# Mutational analysis of a nanobody designed against a flavin reductase

The target is a flavin reductase from Micromonosporaceae.

Target sequence (possibly a single domain): MSGSRSHIPSRPLWYCHSCPGVPWPCPPARASLLAEYADDRTALAVYLGSNLYEALADLHRLRPNPGPDAAAVFARFLAWAVPPRAPYWPEGEPSRNQRP

Starting nanobody, numbered sequentially along the chain: QVQLVETGGGLVQAGGSLRLSCAASGNNIIVNFMGWYRQAPGKQRELVAAINIRGSPFYADSVQGRFTISRDNAKNAVYLQMNSLTPEDTAVYFCNAFVLDLGDELSYGLYWGQGTQVTVSS

Predicted starting complex, target first:
């Protein structure tokens, strides 16, 4: 029943299966996830982190040097649902102030 | 405050083995995934291995079959067993962790250790 309306990721590029050319999580997926996890924001964060891990791994396999832009992938998967600890900067840049 | 402490680096002969350890410390946290990166002089930092909260590993092609990543969720620790080392494995190895902070307000961060030197002599 929900399969044709499901906004699930299509690997390895993690576009939405149901929204041509739209990166997952697409707006409908975000809305569905917020509704599904309405009573447990921590569980949502854990779930999104699991998908983030798989996405980083897939994108790294596709382009290992220099690898995916971690800050962009973290923002895409998590920032709409869970605030980052500010300031947040991905490692790989020559800045010493990214670790508080 | 989340901190990552790395141990286990050192000097080893080619063909030898080393085991790296890293533990994440902090109150009221969930460590989601952890991993190891390395950086040799004059080269960009590269992913070596990572492991998710369920223990599912990922390896760079260059270490597949020689390195094994594992974790202990009770200790928030990750380990890298490095076998059949070659001089091309010489680098500073950095632990990282994606951490959810369950304090007053749920938040996330990506944290890094200070690095541990691994030197493989020919």
């Amino acid at each position: 029943m929900s399969g044709s309306r499901s906004h699930i990721p299509s690997r390895p590029l993690w576009y939405c299966h149901s929204c041509p050319g739209v990166p997952w999580p697409c707006p409908p997926a975000r809305a569905s996830l917020l509704a599904e996890y309405a009573d447990d924001r921590t569980a949502l964060a854990v779930y999104l982190g699991s998908n983030l891990y798989e996405a980083l791994a897939d994108l790294h396999r596709l382009r290992p040097n220099p690898g995916p832009d971690a800050a962009a992938v973290f923002a895409r998967f998590l920032a709409w649902a869970v605030p980052p600890r500010a300031p947040y900067w991905p490692e790989g840049e020559p800045s010493r102030n990214q670790r508080p | 405050q989340v901190q990552l402490v790395e141990t286990g680096g050192g000097l080893v002969q080619a063909g030898g083995s080393l085991r790296l350890s890293c533990a994440a410390s902090g109150n009221n946290i969930i460590v989601n995934f952890m991993g190891w990166y390395r950086q040799a002089p004059g080269k960009q930092r590269e992913l070596v291995a990572a492991i998710n909260i369920r223990g599912s590993p990922f390896y760079a092609d260059s270490v597949q079959g020689r390195f094994t990543i594992s974790r202990d969720n009770a200790k928030n620790a990750v380990y890298l067993q490095m076998n059949s080392l070659t001089p091309e494995d010489t680098a500073v190895y950095f632990c990282n962790a994606f951490v959810l902070d369950l304090g007053d307000e749920l938040s996330y961060g990506l944290y890094w250790g200070q690095g541990t030197q691994v030197t493989v002599s020919s």

All structures and binding changes described here are computed predictions, not measurements.

## 1. N32V, S56K and L106I

In the N32V/S56K/L106I mutant, the binder's predicted hold on the target is stronger than in the starting design. In CDR2, Lys56 keeps the backbone hydrogen bond to target Tyr53 and adds a salt bridge with target Glu54. Ile106 in CDR3 adds target Thr42 to its neighbours, while Val32 in CDR1 still rests against target Gly49. The new charge pair may help, but no mutation is tested alone. This mutant becomes the current lead.

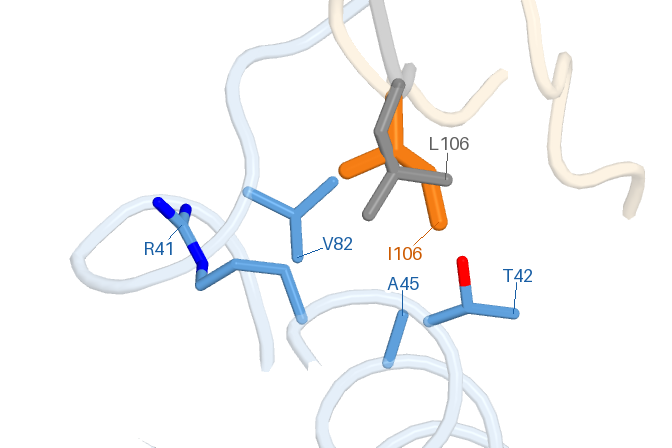
L106I beside target Arg41, Thr42, Ala45 and Val82, with the old side chain gray, the new one orange and target residues blue. Here and below, any dashes link polar atoms that lie close in one sampled model; the text goes by what most predictions agree on, which may be fewer bonds.

## 2. I51Y

Swap in I51Y and the binder is predicted to be far weaker than the current lead. This CDR2 position loses its backbone hydrogen bond to target Tyr53, and the tyrosine finds no lasting partner. The binder's Lys56 also parts from target Glu54, suggesting that the bulky ring disturbs the loop.

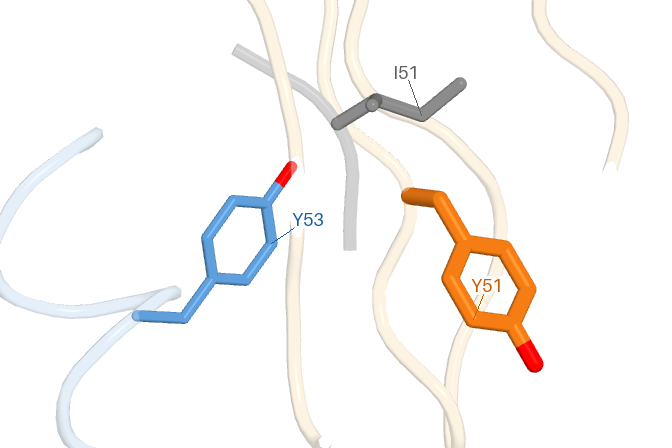
I51Y near target Tyr53.

## 3. A50S, F98L and Y108R

A50S, F98L and Y108R yield a binder expected to grip less firmly than the current lead. Ser50 gains a hydrogen bond to target Tyr53, but in CDR3 the smaller Leu98 no longer reaches target Leu52. Arg108 bonds to the backbone of target Val82, yet gives up the tyrosine's main-chain pairing with target Pro83 and Arg85. The CDR3 losses plausibly outweigh the gains, although their effects cannot be separated.

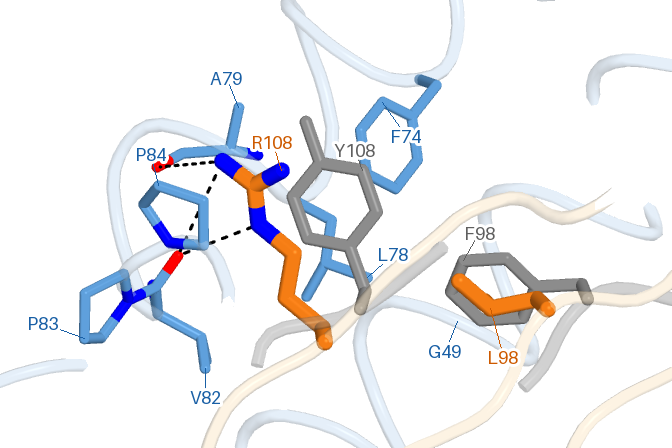
Y108R and F98L among target Phe74, Leu78, Val82, Pro83 and Pro84.

## 4. F58N

As long as F58N is included, the binder is predicted to underperform the current lead. Phe58 in CDR2 lies across target Ala57, His60 and Arg61, whereas asparagine offers only a hydrogen bond to that arginine. The binder's framework Leu47 and Asp61 also lose their contacts with this patch. A small polar group seems a poor substitute for the ring's broad surface.

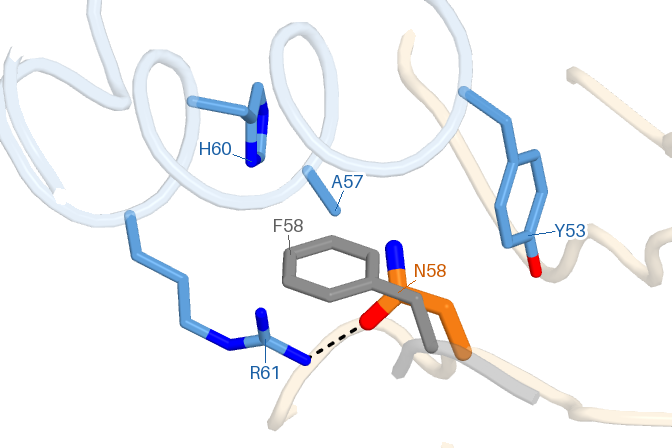
F58N beside target Ala57, His60 and Arg61.

## 5. P57A

With P57A introduced, predicted affinity holds roughly steady. Both proline and alanine merely graze target Tyr53 from CDR2, so little is at stake. A backbone hydrogen bond between binder Tyr59 and target Arg61 disappears at no evident cost. The current lead keeps its proline.

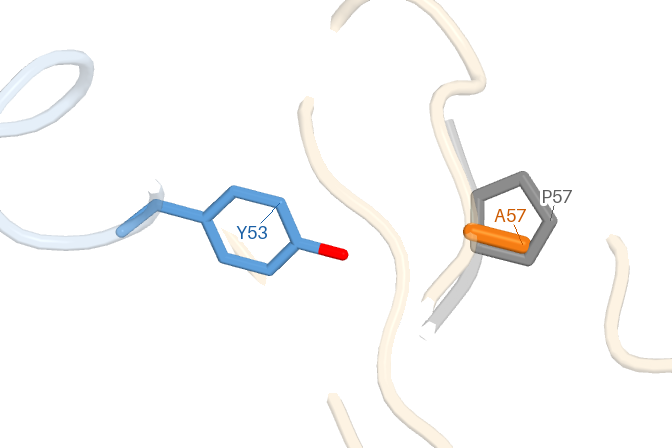
P57A near target Tyr53.

## 6. F58T

In the F58T mutant, the modelled hold on the target is far weaker. Threonine hydrogen-bonds to target Tyr53 and touches Ala57, but loses the ring's contacts with target His60 and Arg61, and the binder shifts position. As with asparagine, a hydrogen bond apparently cannot repay the loss of aromatic packing.

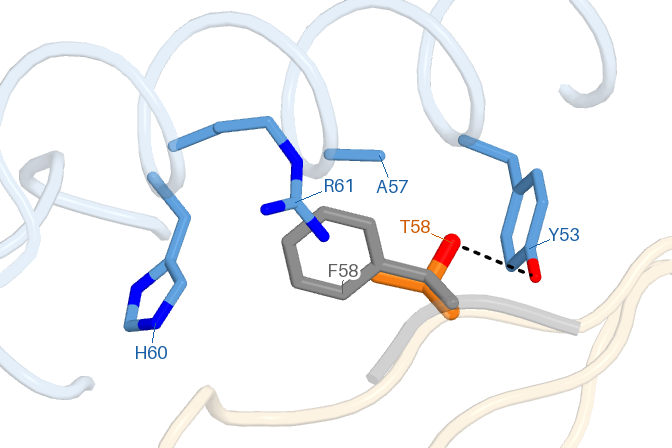
F58T beside target Tyr53, Ala57, His60 and Arg61.

## 7. D101Y

Swap in D101Y and the binder is predicted to bind much like the current lead. In CDR3, a salt bridge with target Arg85 gives way to a ring lying against the same residue. Arginine pairs well with both carboxylates and aromatic faces, so the exchange may be even, or the contact may matter little. Asp101 stays.

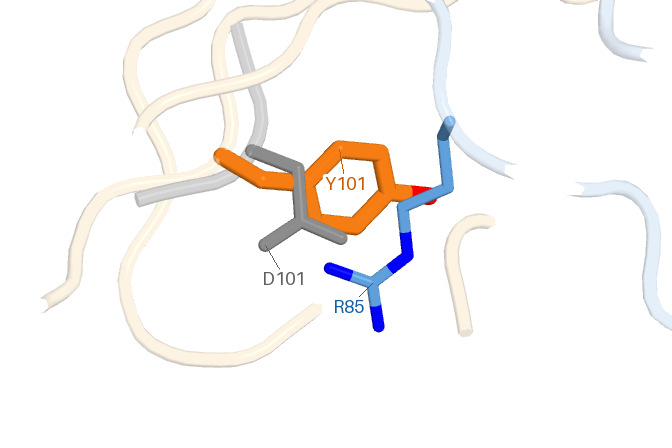
D101Y beside target Arg85.

## 8. L110F

L110F yields a binder expected to grip more firmly than the current lead. This CDR3 position meets target Phe74 both before and after, so the contacts alone do not explain the gain. A larger, flatter side chain may fit the target's ring more closely. L110F is carried into the current lead.

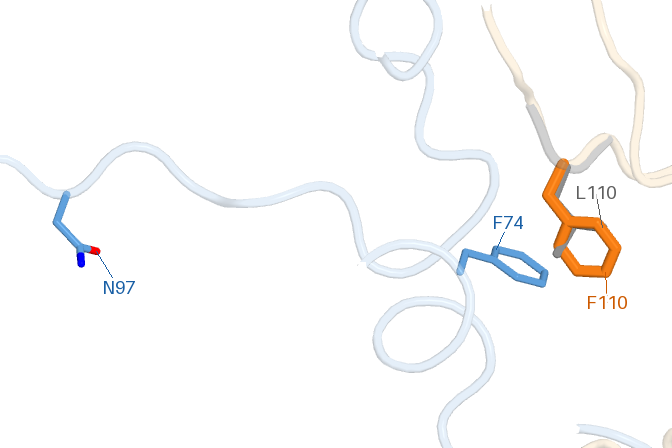
L110F with target Phe74 and Asn97.

## 9. I51Y, I106T and S107N

With I51Y, I106T and S107N included, the binder is predicted to fall far short of the current lead. In CDR3, Thr106 hydrogen-bonds to target Thr42 but loses the nonpolar contact with Val82, while Asn107 settles against target Arg85. Tyr51 again has no steady partner. Since I51Y was very damaging alone, it could account for the result, leaving the other mutations hard to judge.

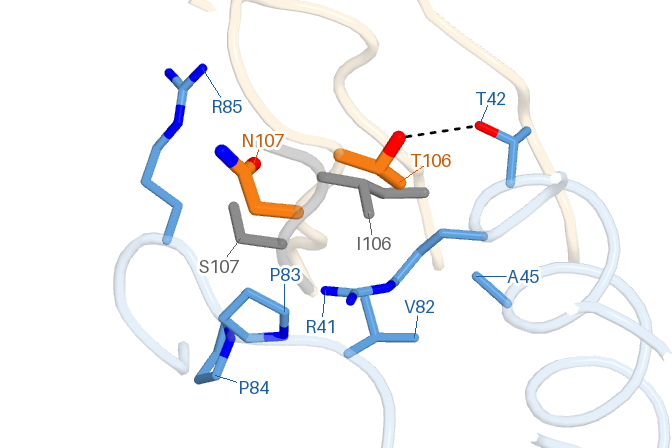
I106T and S107N near target Thr42, Val82 and Arg85.

## 10. V32L, F98Y and Y108F

With V32L, F98Y and Y108F introduced, predicted affinity falls. Leu32 touches target Val46 instead of Gly49, and Tyr98 keeps target Leu52 and Phe74 but loses Leu78. Phe108 retains the main-chain pairing and adds target Phe74 and Ala79 to its contacts. Moving a hydroxyl from one ring to another may unsettle this nonpolar cluster, but the mutant does not isolate a cause.

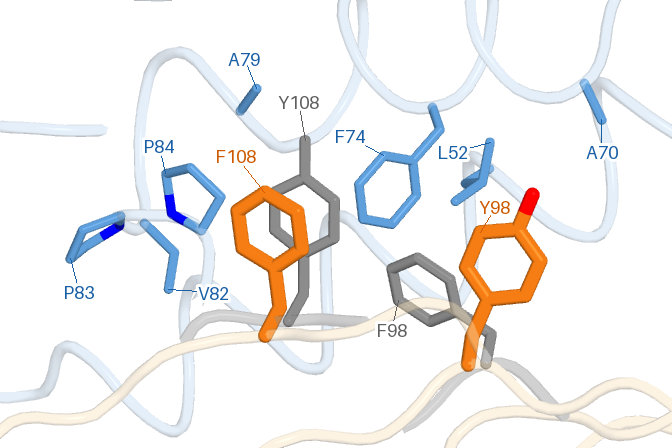
Y108F and F98Y among target Leu52, Phe74, Ala79, Val82 and Pro84.

## 11. Y108M

In the Y108M mutant, the computed hold on the target is far weaker. Methionine reaches target Phe74, Leu78 and Val82, but loses Pro83, Pro84 and the main-chain hydrogen bonds. The binder shifts, and its Asp101 separates from target Arg85. The rigid tyrosine probably helps hold CDR3 alongside this proline-rich target loop.

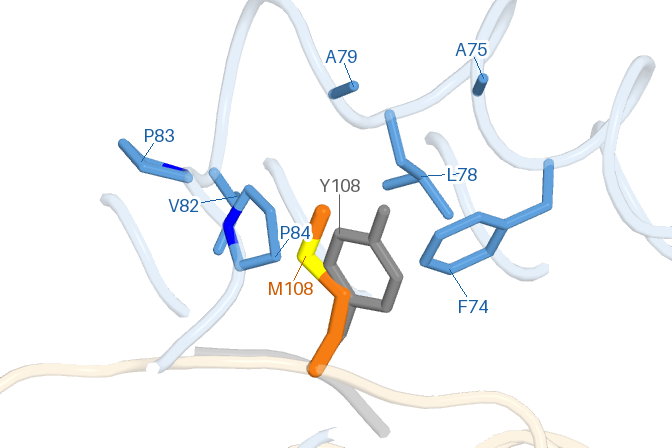
Y108M among target Phe74, Leu78, Val82, Pro83 and Pro84.

## 12. F33Y

Swap in F33Y and the binder is predicted to end up far weaker. Phe33 in CDR1 sits against the target's helical Leu52, Tyr53 and Leu56; tyrosine keeps the latter two but loses Leu52. This nonpolar site may have neither room nor a partner for a hydroxyl.

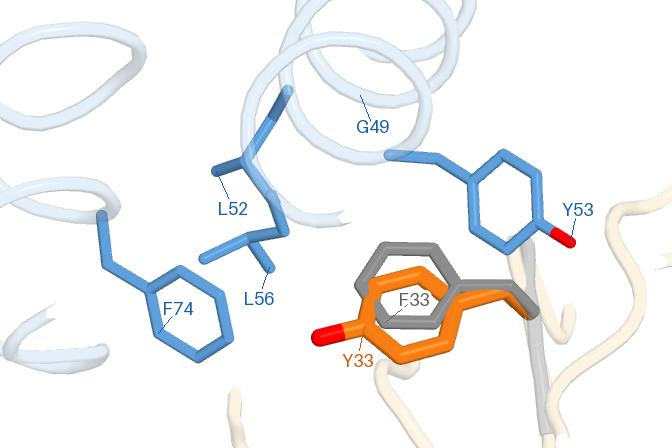
F33Y beside target Leu52, Tyr53 and Leu56.

## 13. F33M

F33M yields a binder expected to grip far less firmly than the current lead. Methionine, like tyrosine, touches target Tyr53 and Leu56 but misses Leu52. Because it is nonpolar, hydrophobicity alone appears insufficient, and the site seems to favor phenylalanine's particular shape.

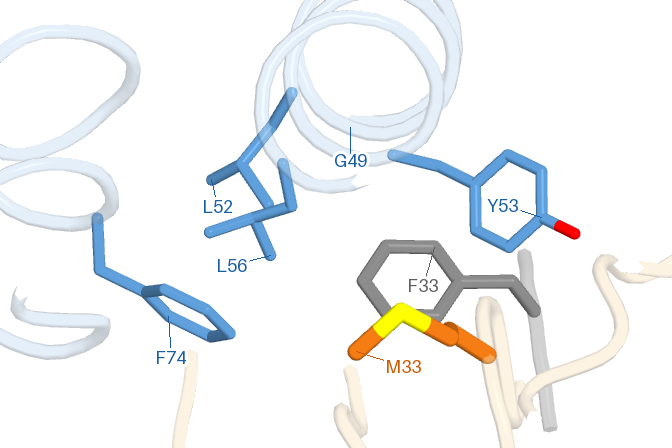
F33M beside target Leu52, Tyr53 and Leu56.

## 14. Y108L

As long as Y108L is included, the binder is predicted to trail the current lead by a wide margin. Leucine meets target Phe74, Leu78 and Val82, but loses the prolines and the main-chain pairing with target Pro83 and Arg85. Like methionine, it appears to serve the hydrophobic patch without securing the adjoining loop.

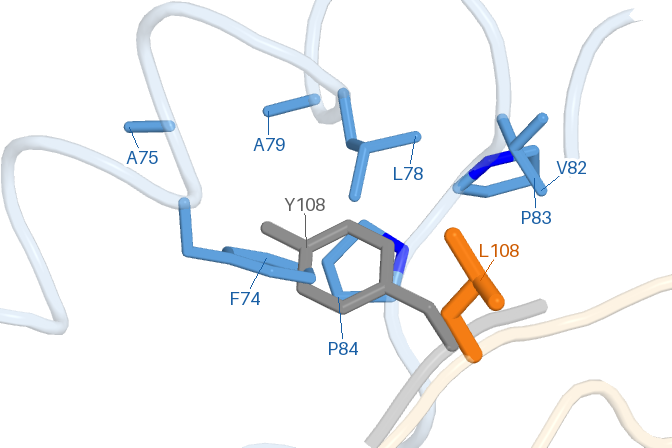
Y108L among target Phe74, Leu78, Val82, Pro83 and Pro84.

## 15. Y108D

With Y108D introduced, predicted affinity falls sharply. Aspartate makes no lasting contact with the target, the binder moves, and its Asp101 loses the salt bridge to target Arg85. A short, charged side chain is presumably ill suited to a surface of leucine, valine and proline, which cannot replace the water around a carboxylate.

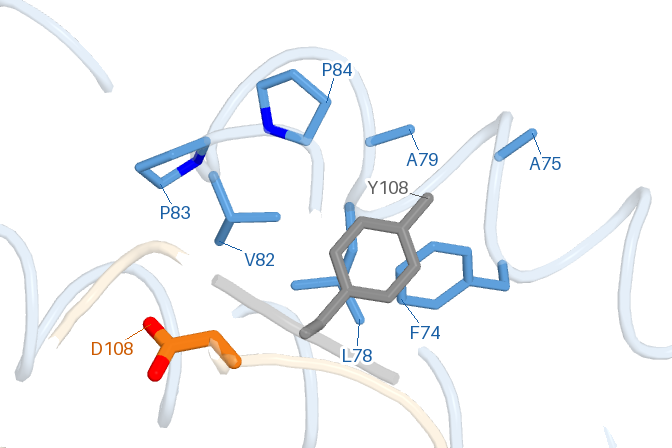
Y108D near target Leu78, Val82, Pro83 and Pro84.

## 16. Y108F

In the Y108F mutant, the predicted hold on the target is far weaker. Phenylalanine preserves the tyrosine's contacts, including the main-chain hydrogen bonds, so these do not explain the loss. Nearby, binder Phe98 trades target Leu52 for Gly49, hinting at subtle repacking. Y108F alone could account for the decline in mutant 10, where its companions may have softened the effect.

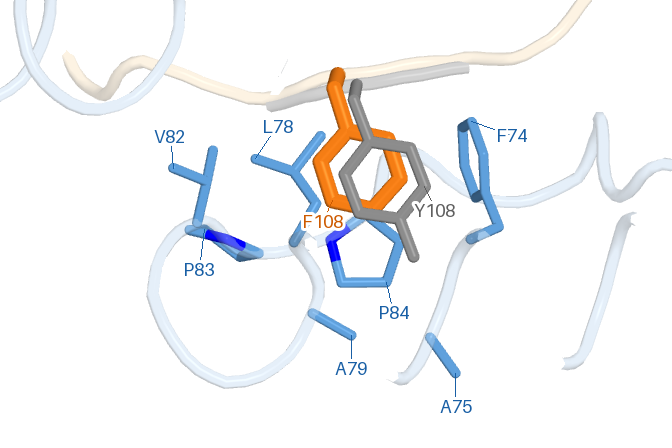
Y108F among target Phe74, Leu78, Ala79, Val82, Pro83 and Pro84.

## 17. F58Y

Swap in F58Y and the binder is predicted to be stronger than the current lead. The ring still covers target Ala57, His60 and Arg61. Although a backbone bond to target Tyr53 is lost, the tyrosine hydrogen-bonds to target His60 and the backbone of Arg61. Unlike asparagine or threonine, it adds polar interactions while keeping the packing, which probably explains the gain. F58Y joins the current lead.

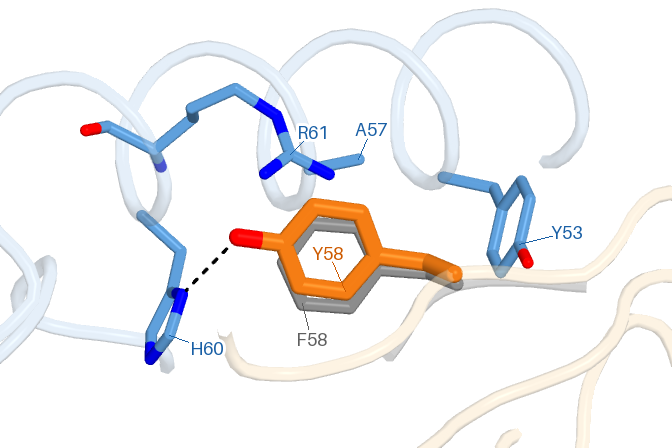
F58Y beside target Ala57, His60 and Arg61.

## 18. Y58R, Y59W and F110L

Y58R, Y59W and F110L yield a binder expected to grip far less firmly than the current lead. Arg58 lies against target Tyr53 and Ala57 but abandons His60 and the like-charged Arg61. Trp59 has no stable target contact, and Leu110 still meets target Phe74. The mutant removes both recently favored residues, which likely contributes, although the cost cannot be apportioned.

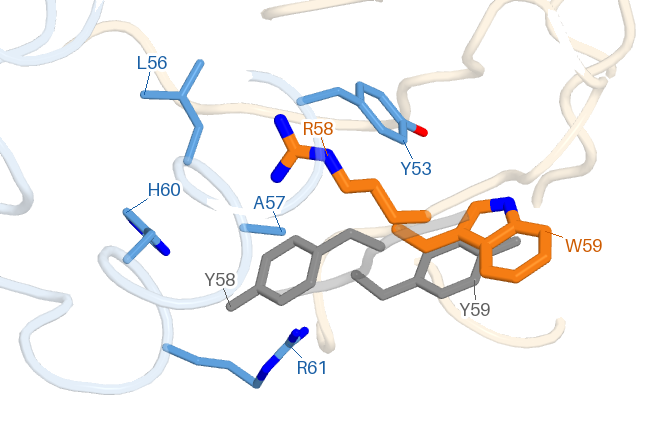
Y58R and Y59W near target Tyr53, Ala57, His60 and Arg61.

## 19. R54K

With R54K included, the binder is predicted to track the current lead closely. Arg54 in CDR2 only brushes target Ser50, and lysine keeps the charge while making no steady contact. The position appears peripheral, and the mutation is not retained.

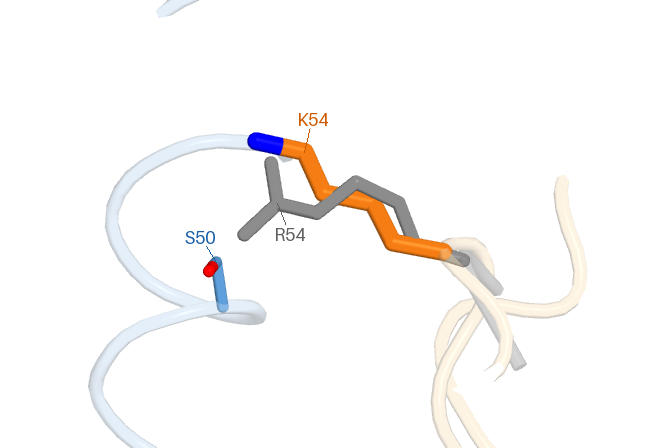
R54K near target Ser50.

## The final design and what the target favors

The best design overall is mutant 17, which carries N32V, S56K, F58Y, L106I and L110F. It is predicted to bind far better than the starting nanobody, and its interface is modelled with confidence.

Final sequence: QVQLVETGGGLVQAGGSLRLSCAASGNNIIVVFMGWYRQAPGKQRELVAAINIRGKPYYADSVQGRFTISRDNAKNAVYLQMNSLTPEDTAVYFCNAFVLDLGDEISYGFYWGQGTQVTVSS

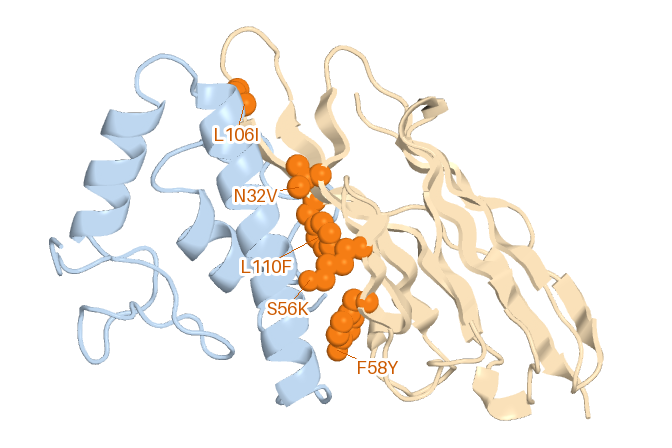
The whole final complex, with the target pale blue, the binder pale orange and side chains that differ from the start as orange spheres.

The predictions favor aromatic side chains matched closely to each site. Binder Phe33 covers target Leu52, Tyr53 and Leu56, and neither tyrosine nor methionine replaces it. Binder Tyr108 lies against target Leu78 and the Val82–Pro84 stretch while pairing with the loop's backbone; every replacement fares worse, even phenylalanine. Against target Phe74, phenylalanine is preferred to leucine at binder position 110. Phe98 belongs to the same cluster, though it was changed only in combination.

At the more polar patch around target His60 and Arg61, binder position 58 favors a ring that can also hydrogen-bond, making tyrosine the best residue tried. Lys56 opposite target Glu54, together with Val32 and Ile106, is favored as a set. Binder positions 54, 57 and 101 tolerate the substitutions tested.

The predictions argue against a bulky ring at binder position 51, small polar residues at 58, and departures from Phe33 or Tyr108. Added hydrogen bonds appear most useful on this target when the existing aromatic packing is preserved.